# A nanobody at the surface of an Acinetobacter DUF4377 protein

The starting design is a 124-residue nanobody (VHH) set against several loops and strands of its target, a DUF4377 domain-containing protein from Acinetobacter.

Target: MLKQIVALSFSLVITSHLMAQSTAPQAHYETIFMEIAPQKRVCHGIGVTECLQYKKFVFDENGQKIYKNSAWYNLYTPIEGYEHNPTRQATLRIKSYSVKNPPADSSSVRYVLEKQI

Starting design: QVQLQQSGGGLVQAGGSLRLSCAASGRSFRDLAFGWFRQAPGKEREFVGGIKARTGSTTYADSVRGRFTISRDDAKATVYLQMNSLKPEDTAVYYCATGDDGLLGIDEGDYDIWGQGTQVTVSS

Structure prediction before any mutation:
Amino acid sequence: MLKQIVALSFSLVITSHLMAQSTAPQAHYETIFMEIAPQKRVCHGIGVTECLQYKKFVFDENGQKIYKNSAWYNLYTPIEGYEHNPTRQATLRIKSYSVKNPPADSSSVRYVLEKQI
Amino acid sequence: QVQLQQSGGGLVQAGGSLRLSCAASGRSFRDLAFGWFRQAPGKEREFVGGIKARTGSTTYADSVRGRFTISRDDAKATVYLQMNSLKPEDTAVYYCATGDDGLLGIDEGDYDIWGQGTQVTVSS
């Protein structure tokens, strides 16, 4: 009796990771800090229907947060290297680069996550 | 980092004109887009019009189209709201606003940098 165990080799289809074409960052950047709210909000910017919500702040000489604004604002510029967790607020240190000669209706800045605090 | 200082405004008769100014300091003015908003007593803040970064293309709310004109002067780092044919319903505190991303939006939540506001009162 042939026990035909079809030893099917399982070919795991591993989704190929497309490496996005990285543009070299400009030499100059500013360090900025943001809090990111857990919840997104509907926004009506350029092609975006839900936005992360942010507040900018600085640290004072005693290490305390001083917020530049009192409200949550719509984030249209993605933060490279940040993965949003909708269950908690995030505190981010970000490199902000000015984009040289950006196309019309494109962001003038590029945000790169430096550190999640 | 960017700061906005508003000037102009005041009391004017219906049918008159005023020009509001919004001077920006800090980073490159050319890369900023500006929105103008207004808040009448007891009302929510509403979009009036805006001017794109670099190109200077403008957009206006229907209620002011044809009467208000937005312009920018890169040498003075200043945005203007020219208000003509003013009506009593134009009475409000007027705000200019911008953001680092240089994107023009119609919602107040699209801008994280605001001027202090300028009162405009239009008498009948």

Numbering runs sequentially along each chain and follows no antibody scheme. All structures are predicted, and every binding outcome is computed from their interfaces rather than measured.

The binder's CDR3 supplies most of the contacts. Its Asp100 and Asp112 form salt bridges with target Lys56, Gly109 and Asp110 lie along the target's Asn74 loop, and Asp101 and Leu103 meet the target's run of serines, Ser106 to Ser108. Binder Asp31 in CDR1 and Arg54 in CDR2 also reach target Ser108, while binder Lys52 pairs with target Asp105. Each round edits the best design so far, initially this one.

## CDR3 and its surroundings

Round 1 makes the edit D101E. With it applied, predicted binding is greatly reduced. Binder Asp101 hydrogen-bonds with target Ser108 through the backbone, whereas the glutamate variant has no reliable placement. The charge is unchanged, so the extra methylene may be hard to accommodate in this particular setting, though the contacts do not show why.

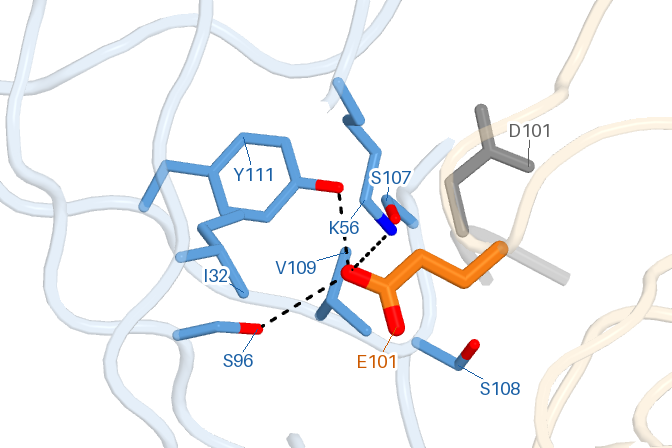
Binder edit D101E, with the old side chain in gray, the new one in orange, and target residues including Lys56, Ser107 and Ser108 in blue. The close-ups each come from a single predicted structure, whose polar contacts are dashed; the description keeps to bonds found in a majority of the models.

In round 2, G109V produces much looser predicted binding than the starting design. Binder Gly109 shares a main-chain hydrogen bond with target Asn74. Valine could in principle keep that bond, but the modelled complex is too uncertain to reveal what goes wrong.

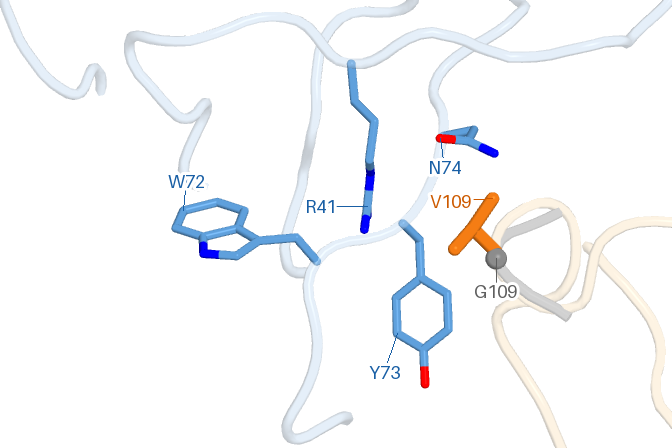
G109V overlaid on the earlier pose, beside target Arg41, Trp72, Tyr73 and Asn74.

The round 3 variant, D112F, is predicted to be a far weaker binder. Binder Asp112 rests against target Tyr54 and Tyr73, hydrogen-bonds to Tyr54 and pairs with Lys56. Phenylalanine can supply neither polar interaction, which may be why no dependable binding arrangement emerges.

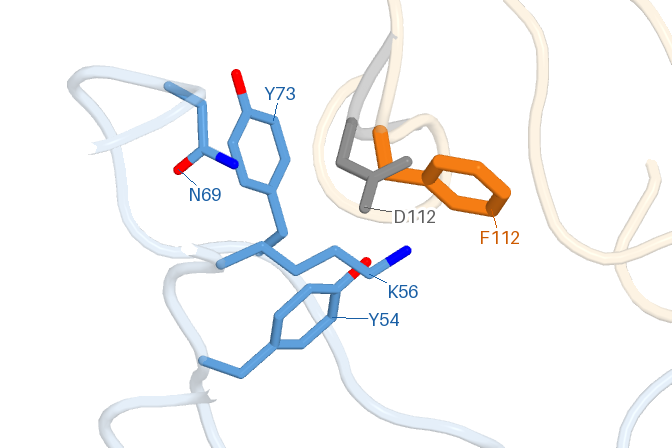
D112F overlaid on the earlier pose, among target Tyr54, Lys56, Asn69 and Tyr73.

Round 4 tries L103Q, which seems to hurt modelled binding badly. Binder Leu103 lies against target Tyr76, Ser106 and Ser107, and with glutamine the binder's position becomes uncertain. A polar amide is probably a poor substitute for hydrocarbon next to the tyrosine ring.

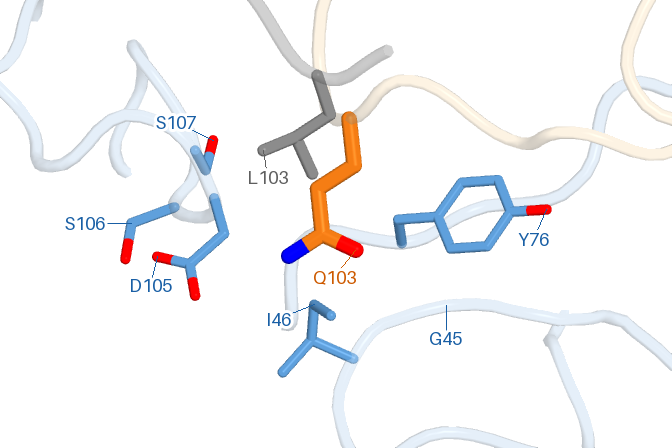
L103Q near target Ile46, Tyr76, Ser106 and Ser107.

The predicted outcome of D110I, in round 5, is a large loss of binding. Binder Asp110 hydrogen-bonds to target Asn74 and Tyr76 and also leans on Tyr76. The isoleucine variant cannot be placed with confidence, suggesting that nonpolar bulk does not replace those bonds.

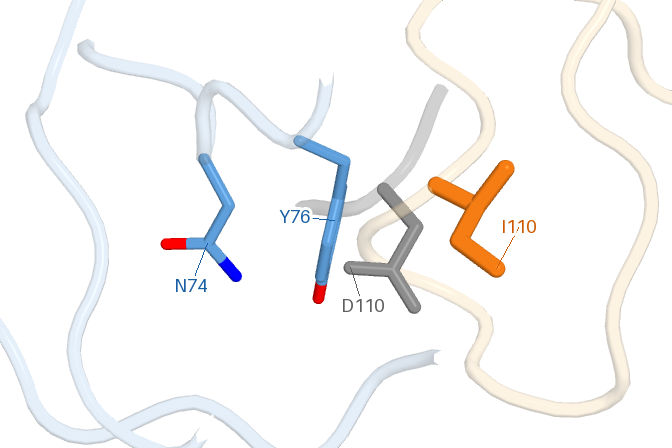
D110I beside target Asn74 and Tyr76.

Round 6 combines R54M and D101F, and the pair is a heavy loss for predicted binding. Beforehand, binder Arg54 lies on target Pro102, and both edited residues hydrogen-bond with target Ser108. Afterwards there is no trustworthy pose to inspect. Two charged side chains become hydrophobic at once, so the loss cannot be assigned to either.

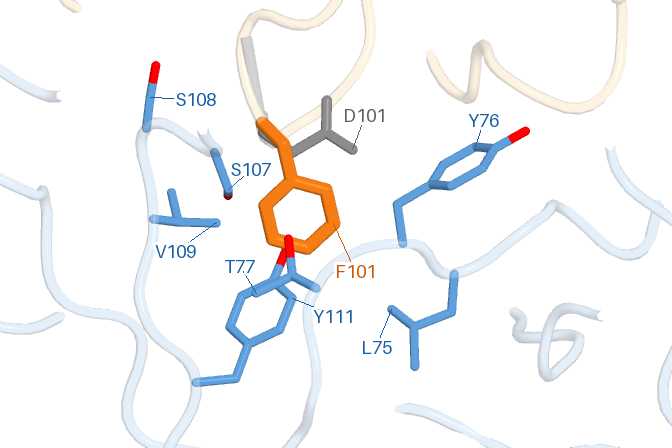
D101F overlaid on the earlier pose, near target Leu75, Tyr76, Thr77 and Ser108.

Round 7 applies L103I, and binding is predicted to be enhanced. Binder Ile103 still touches target Tyr76 and Ser106, gives up Ser107, and now reaches Gly45 and Ile46. Elsewhere, binder Lys52 trades its salt bridge with target Asp105 for a hydrogen bond to the backbone of Ala104, and binder Asp101 loses a backbone hydrogen bond to target Ser108.

Leucine and isoleucine are isomers, so the difference is one of shape. Taken with the glutamate-sized but polar glutamine of round 4, this suggests a site that prefers hydrocarbon, especially when branched close to the backbone. L103I is carried forward.

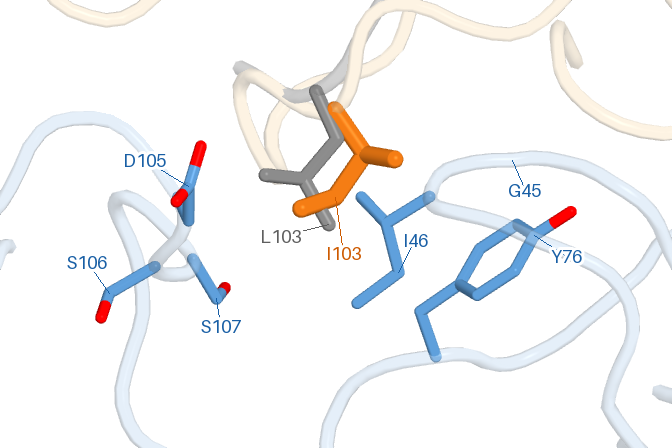
L103I among target Gly45, Ile46, Tyr76, Ser106 and Ser107.

## Around target Ser108 and the tyrosines

In round 8, D31E and R54K together produce much looser computed binding than the best design so far. In that design, binder Asp31 sits against target Ser108 and makes a backbone hydrogen bond to it, while binder Arg54 lies on target Pro102 and hydrogen-bonds to target Asn101. The variant finds no convincing placement. Both charges are preserved, so length or hydrogen-bonding geometry probably matters at one or both positions.

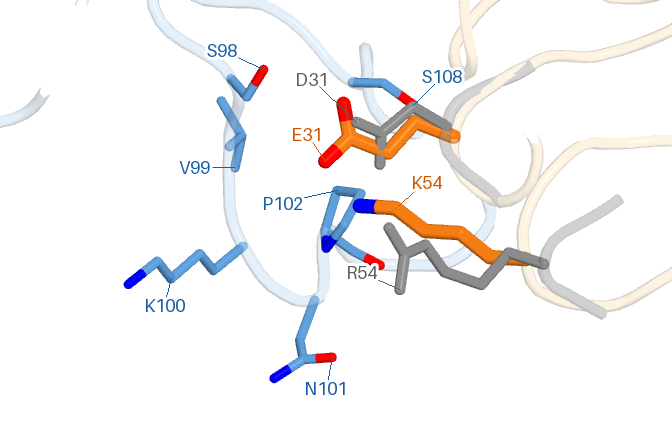
R54K and D31E overlaid on the earlier pose, near target Asn101, Pro102 and Ser108.

The round 9 variant, D112L, is expected to be a much weaker binder. Binder Leu112 keeps the packing against target Tyr54 and Tyr73, but loses the hydrogen bond to Tyr54, the salt bridge with Lys56 and a backbone hydrogen bond to Asn69. Binder Asp101 regains its backbone bond to target Ser108, without making up the difference. As with phenylalanine, the likely lesson is that this site needs the carboxylate despite its aromatic neighbors.

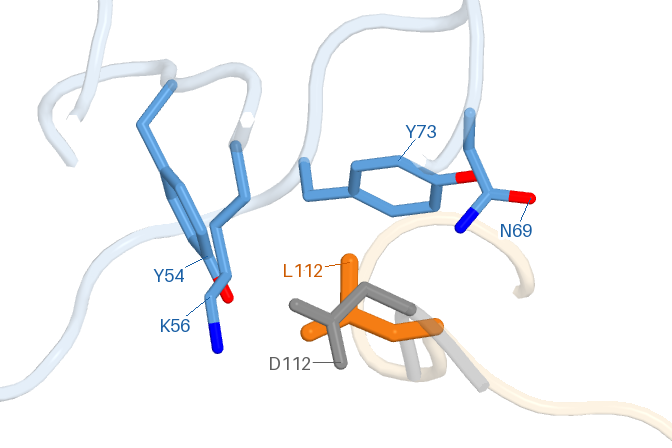
D112L among target Tyr54, Lys56, Asn69 and Tyr73.

Round 10 pairs R30S with D101E, which together seem to help predicted binding. Binder position 30 has no persistent target contact before or after. Binder Glu101 keeps the main-chain bond with target Ser108 and drops the aspartate's backbone bond to Ser107. It now lies along target Leu75, Tyr76 and Thr77, hydrogen-bonding to the backbone of the latter two and to the Thr77 side chain. Meanwhile binder Lys52 returns from target Ala104 to its salt bridge with Asp105, and binder Arg54 gains hydrogen bonds to target Ser108 and the Ser106 backbone.

The longer side chain plausibly lets the carboxylate reach a second target loop. Yet D101E alone fares very badly in round 1. The difference may come from Ile103, Ser30 or both, and neither of this round's edits can take sole credit. Both are carried forward.

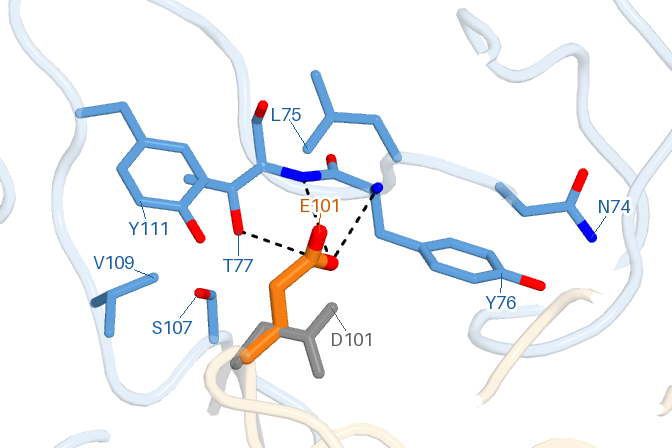
D101E beside target Leu75, Tyr76, Thr77 and Ser107.

Round 11 makes the edit G109V, and the computed outcome is a gain in binding. Binder Val109 retains the main-chain bond with target Asn74 and adds packing against Arg41 and Tyr73, where glycine has no side chain to offer. This same edit is very costly in round 2. One reading is that the intervening edits settle CDR3 so that valine can be put to use. G109V is carried forward.

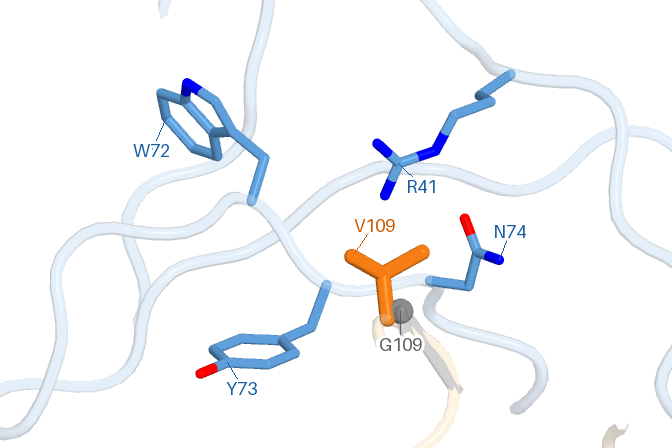
G109V beside target Arg41, Trp72, Tyr73 and Asn74.

## Along the target loop from Ala104 to Ser108

With D31T applied in round 12, modelled binding is sharply reduced. Binder Asp31 touches and hydrogen-bonds to target Ser108, but Thr31 makes no lasting contact, and the pose shifts. Binder Arg54 loses its bonds to target Ser106 and Ser108, and binder Glu101 comes away from target Leu75. Asp31 may therefore help position the other CDRs.

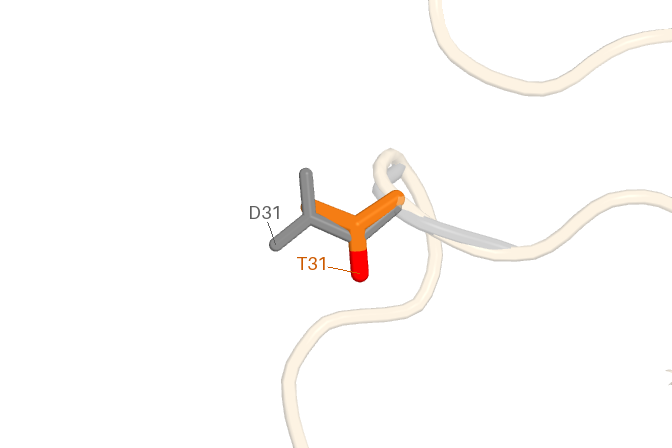
D31T with the old binder overlaid on the new pose, and no target residue near enough to draw.

In round 13, D31G with E108R produces far looser predicted binding. The edits replace binder Asp31, the partner of target Ser108, and reverse the charge of binder Glu108, which only grazes target Tyr73. The resulting complex is too uncertain to read. This fits a need for Asp31, although the charge reversal could also contribute.

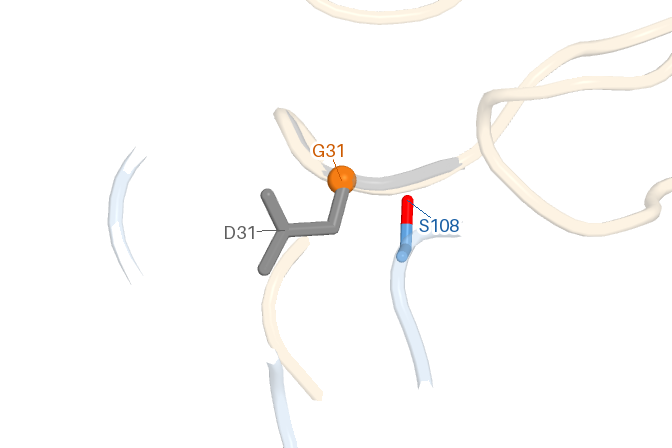
D31G overlaid on the earlier pose, next to target Ser108.

The round 14 variant, G105Q, is modelled as a far weaker binder. Binder Gly105 has only a glancing contact with target Gly45, yet the glutamine variant has no well-defined position on the target. The contacts do not explain this, though the CDR3 loop may need glycine's small size or backbone freedom.

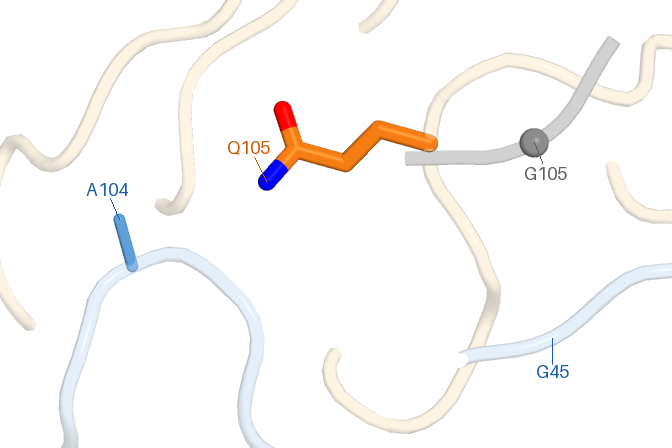
G105Q near target Gly45 and Ala104.

Round 15 tries K52D, which seems to hurt predicted binding severely. Binder Lys52 forms a salt bridge with target Asp105, whereas Asp52 holds no consistent contact and probably repels that carboxylate. Packing is also lost between binder Asp31 and target Ser108, and between binder Glu101 and target Leu75.

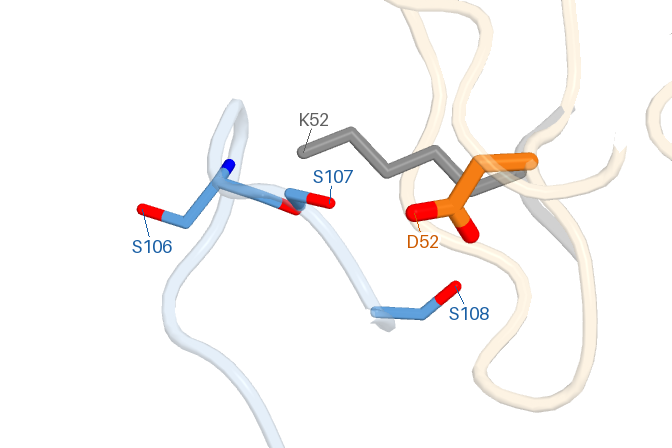
K52D with the old binder overlaid on the new pose, near target Ser106, Ser107 and Ser108.

Round 16 combines G105L and D110E, and the predicted outcome is a large loss of binding. The binder adopts a different pose. Its Leu105 makes a main-chain hydrogen bond with target Ala104, in place of glycine's light touch on Gly45. Binder Glu110 still leans on target Tyr76 but lacks the aspartate's hydrogen bonds to Asn74 and Tyr76. Either edit could be responsible, since both positions also respond badly to other substitutions made singly.

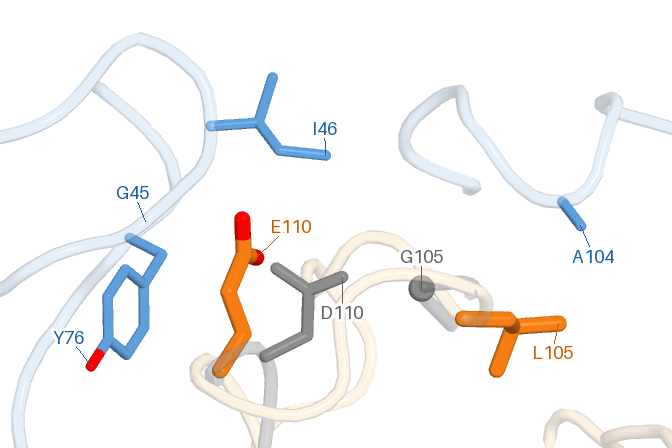
D110E and G105L with the old binder overlaid on the new pose, near target Gly45, Ile46, Tyr76 and Ala104.

## The whole interface

The best design overall comes from round 11 and carries R30S, D101E, L103I and G109V. Its interface is modelled with confidence, and it is predicted to bind far better than the starting design.

Final design: QVQLQQSGGGLVQAGGSLRLSCAASGRSFSDLAFGWFRQAPGKEREFVGGIKARTGSTTYADSVRGRFTISRDDAKATVYLQMNSLKPEDTAVYYCATGDEGILGIDEVDYDIWGQGTQVTVSS

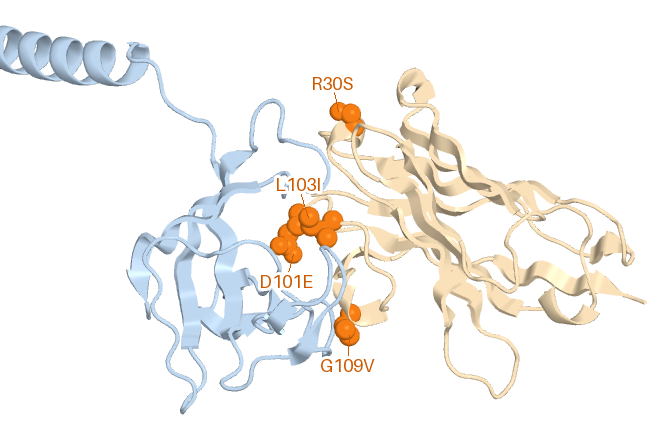
The final complex, with the target in pale blue, the binder in pale orange, and side chains that differ from the start as orange spheres.

The predictions favor a CDR3 that combines acidic anchors with compact, branched hydrophobic side chains. Binder Asp100 and Asp112 pair with target Lys56, although Asp100 is never varied. Binder Asp110 hydrogen-bonds to target Asn74 and Tyr76, and binder Glu101 links target Tyr76 and Thr77 with Ser108. For packing, binder Ile103 covers target Gly45, Ile46 and Tyr76, while binder Val109 meets target Arg41 and Tyr73. Outside CDR3, the favored binder keeps Asp31 against target Ser108, a positive Lys52 opposite target Asp105, and Arg54 on target Pro102.

The predictions disfavor hydrophobic replacements for binder Asp110 or Asp112, a polar amide at 103, a negative charge at 52, and the tested departures from Asp31 and Gly105. They also warn against adding Glu101 or Val109 alone to the starting design: each is favored only in combination with other edits.